The target, a DUF448 domain-containing protein from Pseudoclavibacter (possibly one domain of it): MSSVRTCVGCRSRSERSQLLRVVLRQGSLEVDISASLPGRGAWIHPTAECTKLAIERRAFLRAFKTGKVDTEALSRHASTLEQGERTAPTTRKG

The starting binder, a 126-residue nanobody: QVQLVESGGGLVQAGGSLRLSCAASGRTSSINLMGWFRQAQGKEREFVATIIWRNDITYYTNSVKGRFTISRDDATNTVYLQMNSLKPEDTAIYYCAAVTSPVVTILNSPSSYDYWGQGTQVTVSS

Predicted structure:
């Protein structure tokens, strides 16, 4: 079975290799680029669209089981990435 | 800790191509993110492209999308920037940078990167 995760923004299922892991640290969302930090994480497509959907749907509040999440840094990050490619082709084989 | 050495810069005519290389050495197993920034004369250092080491997710600034390709070679801990269809506005010092922290707040900010190379000059003549 492949390592499939559900994007908290668009709710599509994708391989975790196509997703960013986001963690909550001291009330703020941060990108867990190694995907190795302990604790609860949320998975999201690295796009402004999915970030906007997750914020609008309050998906991070539910994913982290908390009443407050500061999404400012993630929103700023996502808006600058709208000008770049989300994914490049990869042919890496294990 | 981690050392980065760029190569491949030079002078090229508009429409031409160059390939930049950045070889990482030292504690390379701690690298989580590697990327390229550039700085034109009199301007601030700006993001060009980055690649997440774990899953090869890549990001590009809009002005290079479709012309530049970032890639990496696992065996040599080297990241590349293939630059095609070069324009005079691509003229800059290009810097390789790396993140060893497991998290970042902003992937395309210079302040997120822990290690930097010396830079290599790219000059595109019209």
């Amino acid at each position: 079975m492949s390592s499939v995760r559900t994007c908290v923004g668009c709710r599509s299922r994708s391989e975790r290799s196509q997703l960013l892991r986001v963690v909550l640290r001291q009330g703020s969302l941060e990108v867990d680029i190694s995907a190795s930090l302990p604790g609860r994480g949320a998975w999201i497509h690295p796009t402004a669209e999915c970030t906007k959907l997750a914020i609008e749907r309050r998906a991070f509040l539910r994913a982290f089981k908390t009443g407050k999440v500061d999404t400012e840094a993630l929103s700023r990050h996502a808006s600058t990435l709208e000008q770049g490619e989300r994914t490049a082709p990869t042919t890496r084989k294990g | 800790q981690v050392q980065l050495v760029e190569s491949g810069g030079g002078l090229v005519q508009a429409g031409g191509s160059l390939r930049l290389s950045c070889a990482a050495s030292g504690r390379t197993s701690s690298i989580n993110l590697m990327g390229w920034f550039r700085q034109a004369q009199g301007k601030e250092r700006e993001f060009v492209a980055t690649i997440i080491w774990r899953n090869d997710i890549t990001y590009y600034t809009n002005s290079v999308k479709g012309r530049f390709t970032i890639s990496r070679d696992d065996a040599t801990n080297t990241v590349y920037l293939q630059m095609n269809s070069l324009k005079p506005e691509d003229t800059a010092i290009y810097y390789c940078a790396a993140v060893t922290s497991p998290v970042v707040t902003i992937l395309n900010s210079p302040s997120s990167y822990d290690y930097w190379g010396q830079g290599t000059q790219v000059t595109v003549s019209s």

The site comprised the target's strand at Leu29–Asp32, the loop at Ile33–Leu37, the stretch Arg16–Arg25, Pro46 and the helix at Ala73–Gln83. The binder met it mainly through CDR2 and CDR3. All structures and binding outcomes here came from computation, not measurement. Numbering runs sequentially along each chain, not by an antibody scheme. Mutations were always in the binder, and each round started from the parent, the best design so far.

Round 1 tried Leu33Arg+Tyr59Arg. Leu33 in CDR1 had rested on the target's Ile33, and Tyr59 in CDR2 on Pro46 and Leu81. Predicted recognition of the target was far poorer. No reliable placement emerged, perhaps because charges now faced nonpolar patches, though neither mutation was isolated.

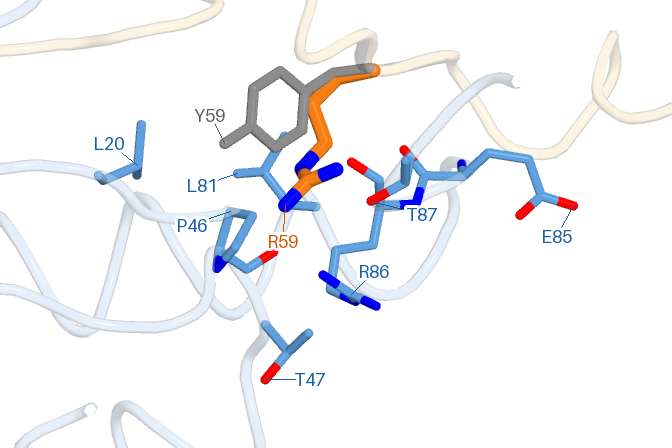
Tyr59Arg overlaid on the parent's pose near target Pro46 and Leu81, with the old side chain gray, the new orange and target residues blue. Throughout, dashed lines are the polar contacts of just the one model drawn; the text counts only contacts that most of the models share.

Round 2 made Thr105Ile in CDR3, where threonine had grazed the target's Glu30 and Ala73. The modelled interface was worse than the parent's. Isoleucine lay against Glu30, probably a poor partner for a greasy side chain.

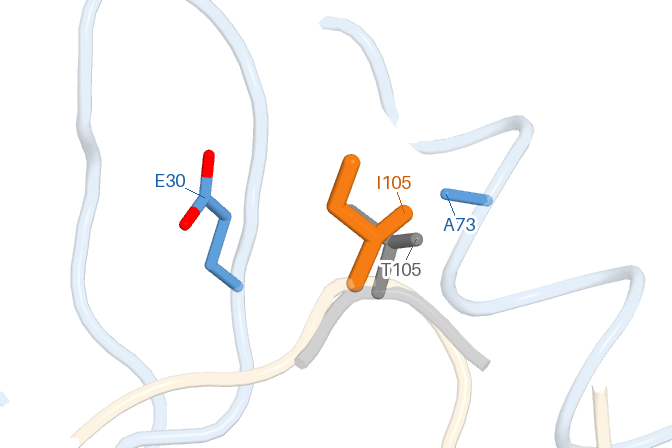
Thr105Ile with target Glu30 and Ala73.

Round 3 changed the same threonine with Thr105Ser. This was predicted to strengthen the interaction, and the variant became the parent. Serine hydrogen-bonded to Glu30, suggesting that a small polar group suited the spot.

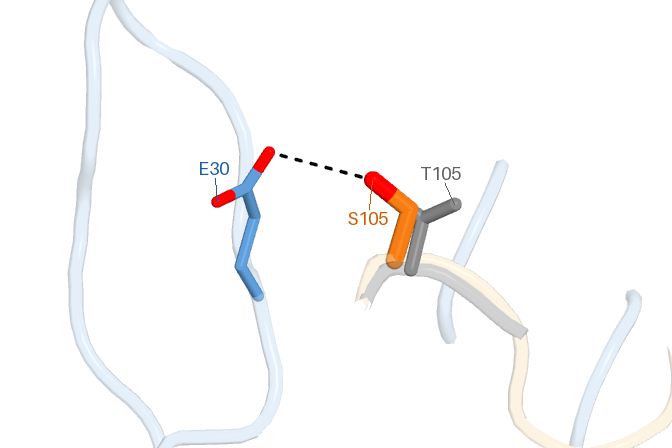
Thr105Ser with target Glu30.

Round 4 tested Leu107Tyr in CDR3, where leucine had leaned on the target's His77. Computed recognition was much poorer. Tyrosine only brushed Leu81, and some CDR2 contacts vanished; the ring may have been too bulky beside the helix.

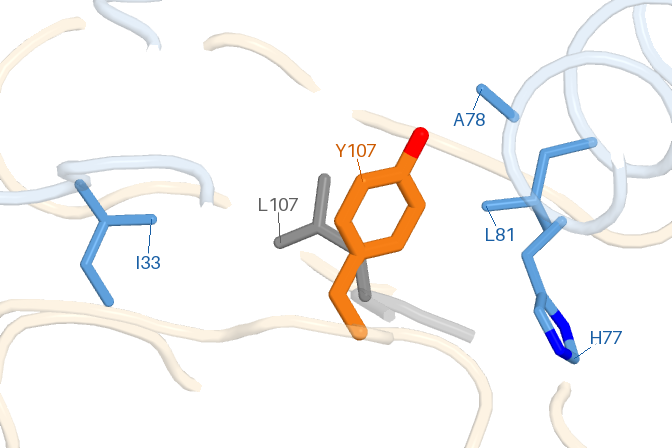
Leu107Tyr with target His77, Ala78 and Leu81.

Round 5 combined Asp56Val+Leu107Gln. Asp56 in CDR2 had touched the target's Pro89, and Leu107 its His77. The predicted interface was worse than the parent's. Glutamine kept His77, but valine found no stable partner and the binder shifted, losing Arg54's hydrogen bond to the target's Leu19. Either mutation could have been responsible.

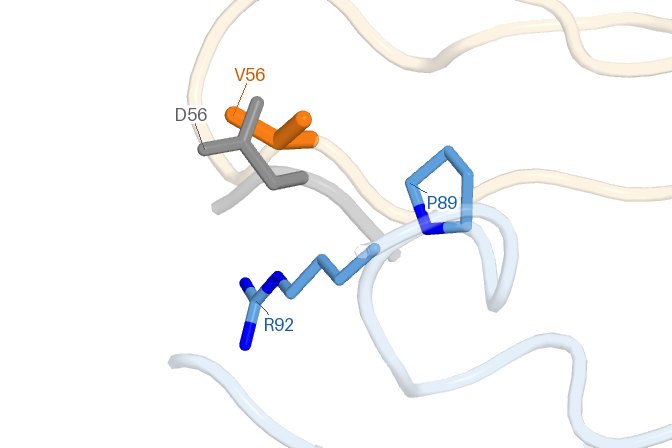
Asp56Val with target Pro89 and Arg92.

Round 6 paired Val103Leu+Leu107Asn in CDR3. Val103 had contacted the target's Glu30–Asp32 and Leu37, while Leu107 still met His77. The pair was predicted to strengthen the interaction and was carried forward. Leu103 kept all but Val31, and Asn107 touched Ala73. The binder shifted, bringing Ile57 and Tyr59 onto the target's Leu20 and ending Arg54's close approach to the like-charged Arg16. That reseating may explain the gain, which neither mutation could claim alone.

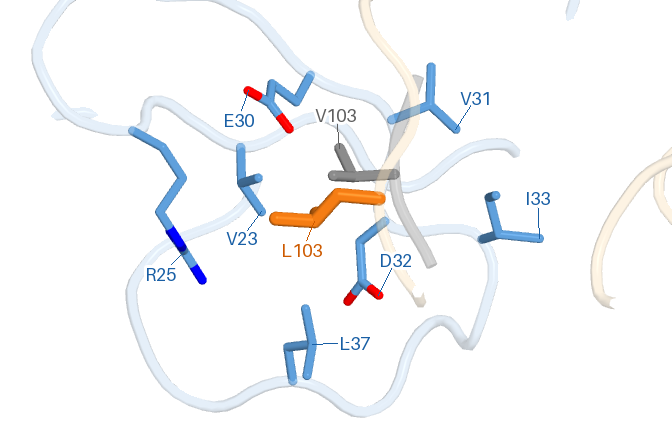
Val103Leu with target Glu30, Val31, Asp32 and Leu37.

Round 7 introduced Arg54Tyr in CDR2, where arginine had hydrogen-bonded to the backbone of the target's Ile33. Modelled recognition was far poorer. Tyrosine merely skimmed Ile33–Ala35, apparently unable to replace arginine's long, flexible hydrogen-bond donor.

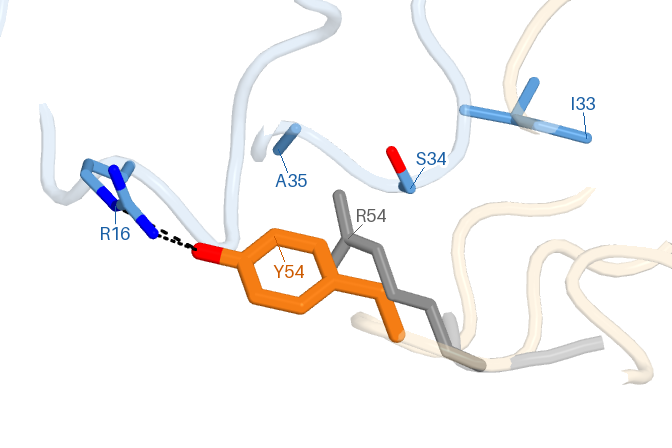
Arg54Tyr with target Arg16 and Ile33–Ala35.

Round 8 tried Leu103Val+Val104Leu. Leu103 had covered the target's Glu30, Asp32 and Leu37; Val104 had paired backbones with Val31 and touched Ile33. The computed interface was much worse than the parent's. Leu104 preserved its contacts, but Val103 reached only Glu30. The shorter side chain was a plausible, unproven cause.

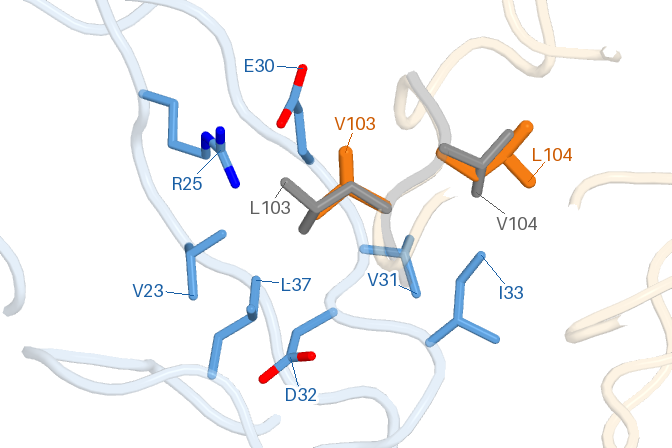
Leu103Val+Val104Leu with target Glu30–Ile33 and Leu37.

Round 9 made Ile57Leu+Tyr59Leu in CDR2. Ile57 had sat against the target's Leu20 and Pro46, and Tyr59 against Leu20, His77 and Leu81. The pair was predicted to weaken the interaction. Leu57 added Gln18, but Leu59 traded His77 and Leu81 for Pro46, and framework hydrogen bonds to the helix disappeared. Losing tyrosine's reach may have mattered.

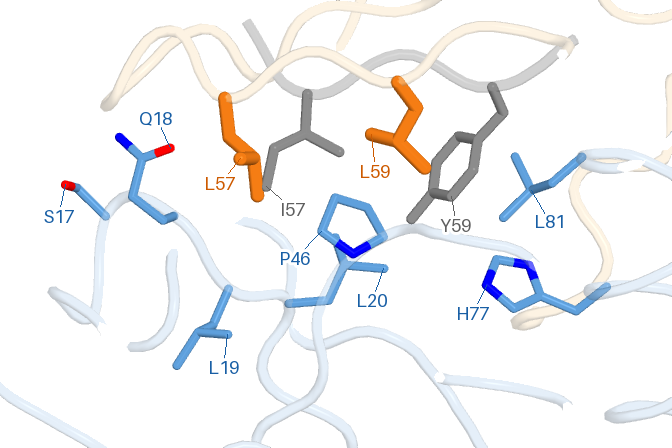
Ile57Leu+Tyr59Leu with target Leu20, Pro46, His77 and Leu81.

Round 10 tested Trp53Pro at a CDR2 position with no lasting target contact. Predicted recognition was better, and this became the parent. Proline hardly met the target's Ile33, but the binder's Arg54 gained Ser34 and Ala35, and Asn55 bonded to Leu19's backbone. Proline's rigid ring may have set the loop in a useful shape.

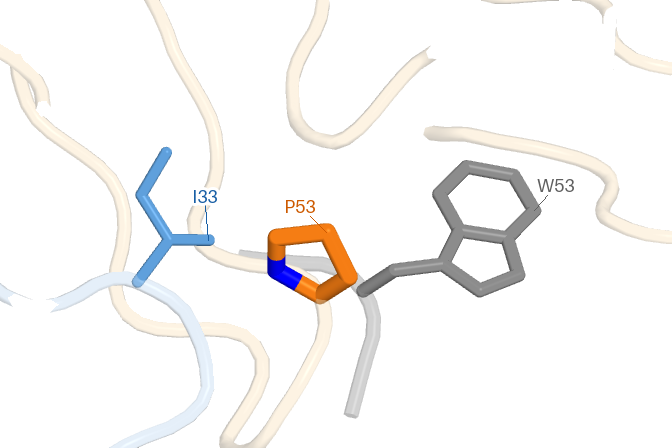
Trp53Pro with target Ile33.

Round 11 brought Asn108Lys in CDR3, where asparagine had lightly touched the target's Thr80. The modelled interface was far worse than the parent's. Lysine held no consistent contact, and the binder's Asn55 lost both backbone hydrogen bonds. The local contacts did not explain so large an effect.

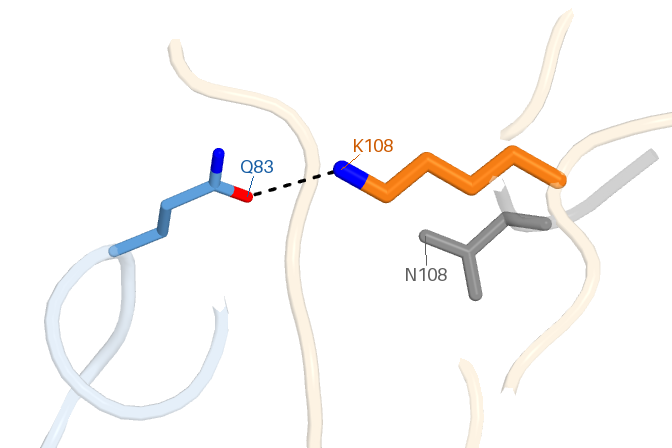
Asn108Lys near target Gln83, with the old binder overlaid on the new pose.

Round 12 made Arg54Asp. Arginine by then bonded to the backbone of the target's Arg16 and Leu19 and lay against Ser34 and Ala35. The mutation was predicted to weaken the interaction greatly. The binder could not be placed reliably; short, negative aspartate presumably could not donate those bonds.

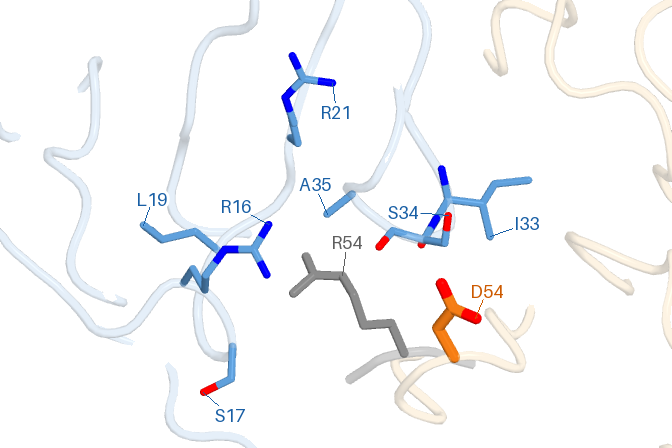
Arg54Asp overlaid on the parent's pose, with target Arg16, Leu19, Ser34 and Ala35.

Round 13 tried Leu103Val+Asn107Leu, restoring both starting residues. Leu103 had spanned the target's Arg25, Glu30, Asp32 and Leu37, while Asn107 had grazed Ala73 and Arg76. Computed recognition was far poorer. Val103 exchanged Arg25 for Val31, Leu107 returned to His77, and the binder shifted, breaking CDR2's bonds to Ser17 and Leu19. This supported the idea that the round 6 pair governed how the binder sat.

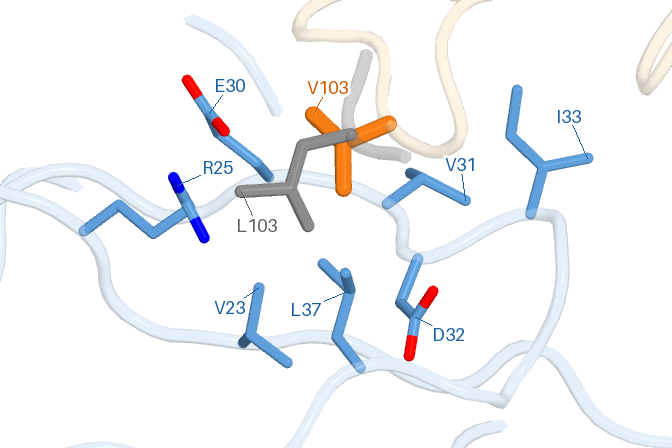
Leu103Val with target Arg25, Glu30–Asp32 and Leu37.

Round 14 combined Leu103Tyr+Ile106Phe. Leu103 had the same four partners; Ile106 had nestled among the target's Val22, Leu29, Ala73 and His77, its backbone bonding to Leu29 and His77. The predicted interface was much worse than the parent's. Tyr103 lost Asp32. Phe106 reached Val31 and Leu74 but lost Ala73 and the Leu29 bond, and CDR2's bonds to Ser17 and Leu19 broke. One or both rings probably crowded the site.

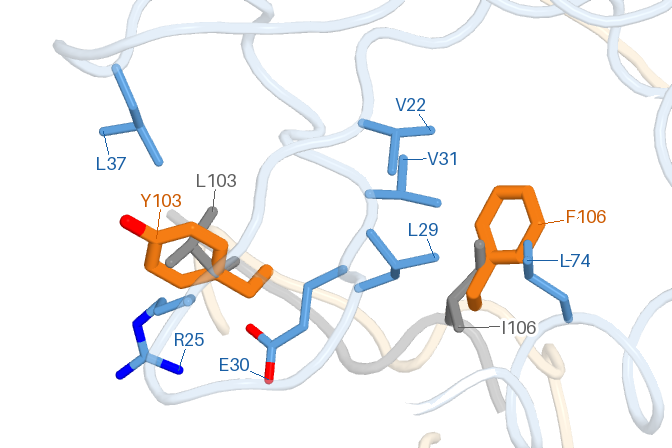
Leu103Tyr+Ile106Phe with target Val22, Arg25, Leu29, Glu30 and Leu74.

Round 15 tested Tyr59Trp, where tyrosine had rested on the target's His77 and Leu81. This was predicted to weaken the interaction. Tryptophan swapped His77 for Leu20, and the binder's Arg54 lost Leu19, Ser34 and Ala35. The larger ring may have displaced CDR2.

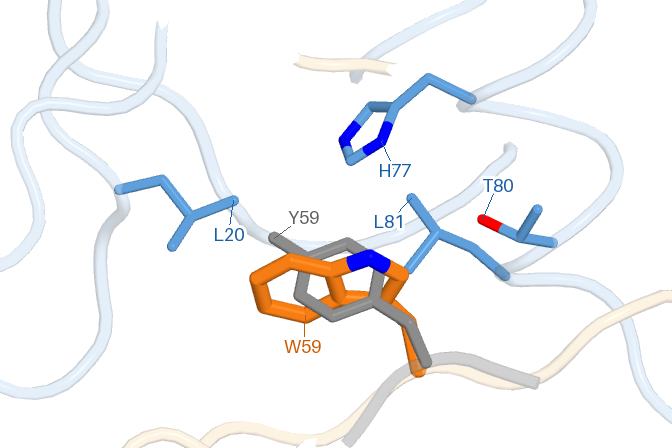
Tyr59Trp with target Leu20, His77, Thr80 and Leu81.

Round 16 paired Asn55Met+Leu103Ile. Asn55 had bonded to the backbone of the target's Ser17 and Leu19, and Leu103 had spanned Arg25, Glu30, Asp32 and Leu37. Modelled recognition was far poorer. Ile103 kept those partners and added Val31, whereas Met55 only touched Leu20. Losing asparagine's amide seemed the likelier cause, though it was not tested alone.

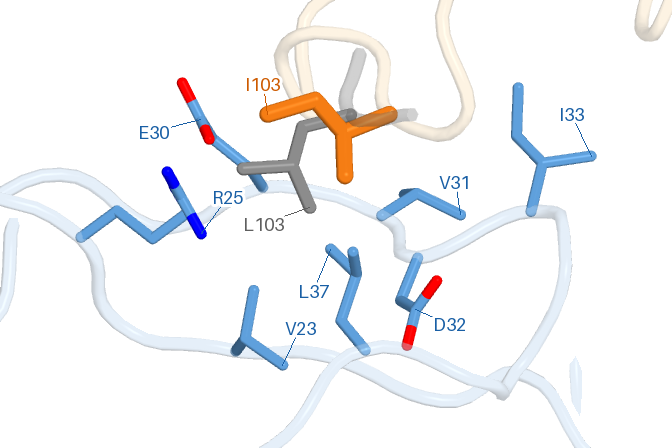
Leu103Ile with target Arg25, Glu30–Asp32 and Leu37.

Round 17 introduced Arg54Ile, replacing the arginine bonded to the target's Arg16 and Leu19. The computed interface was far worse than the parent's. No dependable pose was found. As with tyrosine and aspartate, the likely deficit was arginine's combination of reach and hydrogen-bond donors.

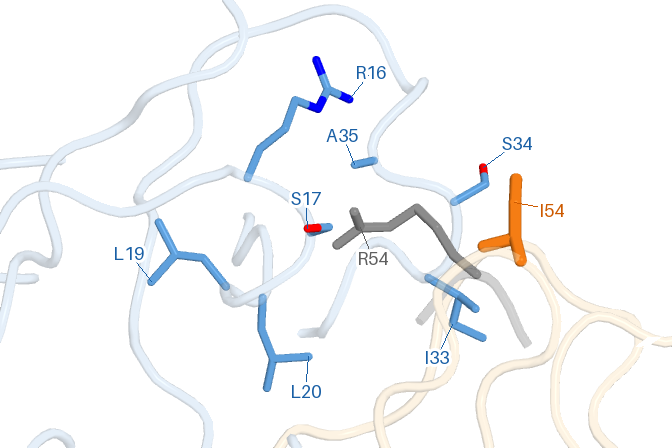
Arg54Ile overlaid on the parent's pose, with target Arg16, Leu19, Ser34 and Ala35.

Round 18 made Pro102Lys in CDR3, where proline had paired backbones with the target's Ile33 and touched Leu37. The predicted interaction was about the same, and the parent was retained. Lysine kept both contacts, suggesting that the backbone mattered more here than the side chain.

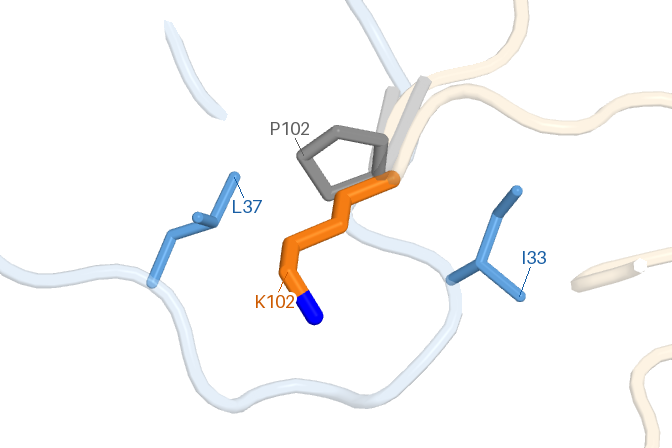
Pro102Lys with target Ile33 and Leu37.

The best design came from round 10 and carried Trp53Pro+Val103Leu+Thr105Ser+Leu107Asn. Its interface was confidently modelled and predicted to be far better than the starting one.

Its sequence: QVQLVESGGGLVQAGGSLRLSCAASGRTSSINLMGWFRQAQGKEREFVATIIPRNDITYYTNSVKGRFTISRDDATNTVYLQMNSLKPEDTAIYYCAAVTSPLVSINNSPSSYDYWGQGTQVTVSS

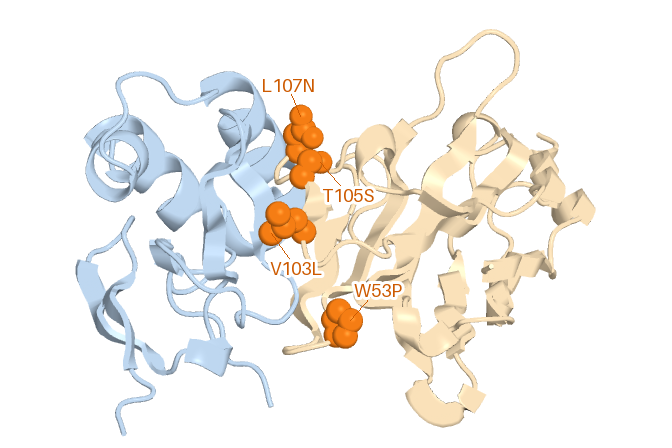
The final complex, with the target pale blue, the binder pale orange and side chains differing from the start as orange spheres.

The predictions favored a binder whose CDR3 backbone, at positions 102, 104 and 106, paired with the target's Ile33, Val31 and Leu29. Along that stretch they favored small, polar serine at 105 beside Glu30, aliphatic Ile106 between strand and helix, and Leu103 together with Asn107. Position 102 tolerated lysine.

In CDR2, they favored proline at 53, long and short hydrogen-bond donors in Arg54 and Asn55 for the backbone of the target's Arg16, Ser17 and Leu19, nonpolar Ile57 against Leu20 and Pro46, and Tyr59 against His77 and Leu81. The changes to avoid were replacing Arg54, isoleucine at 105, tryptophan at 59, tyrosine at 107, lysine at 108 and, judged only as pairs, aromatics at 103 and 106 or arginines at 33 and 59.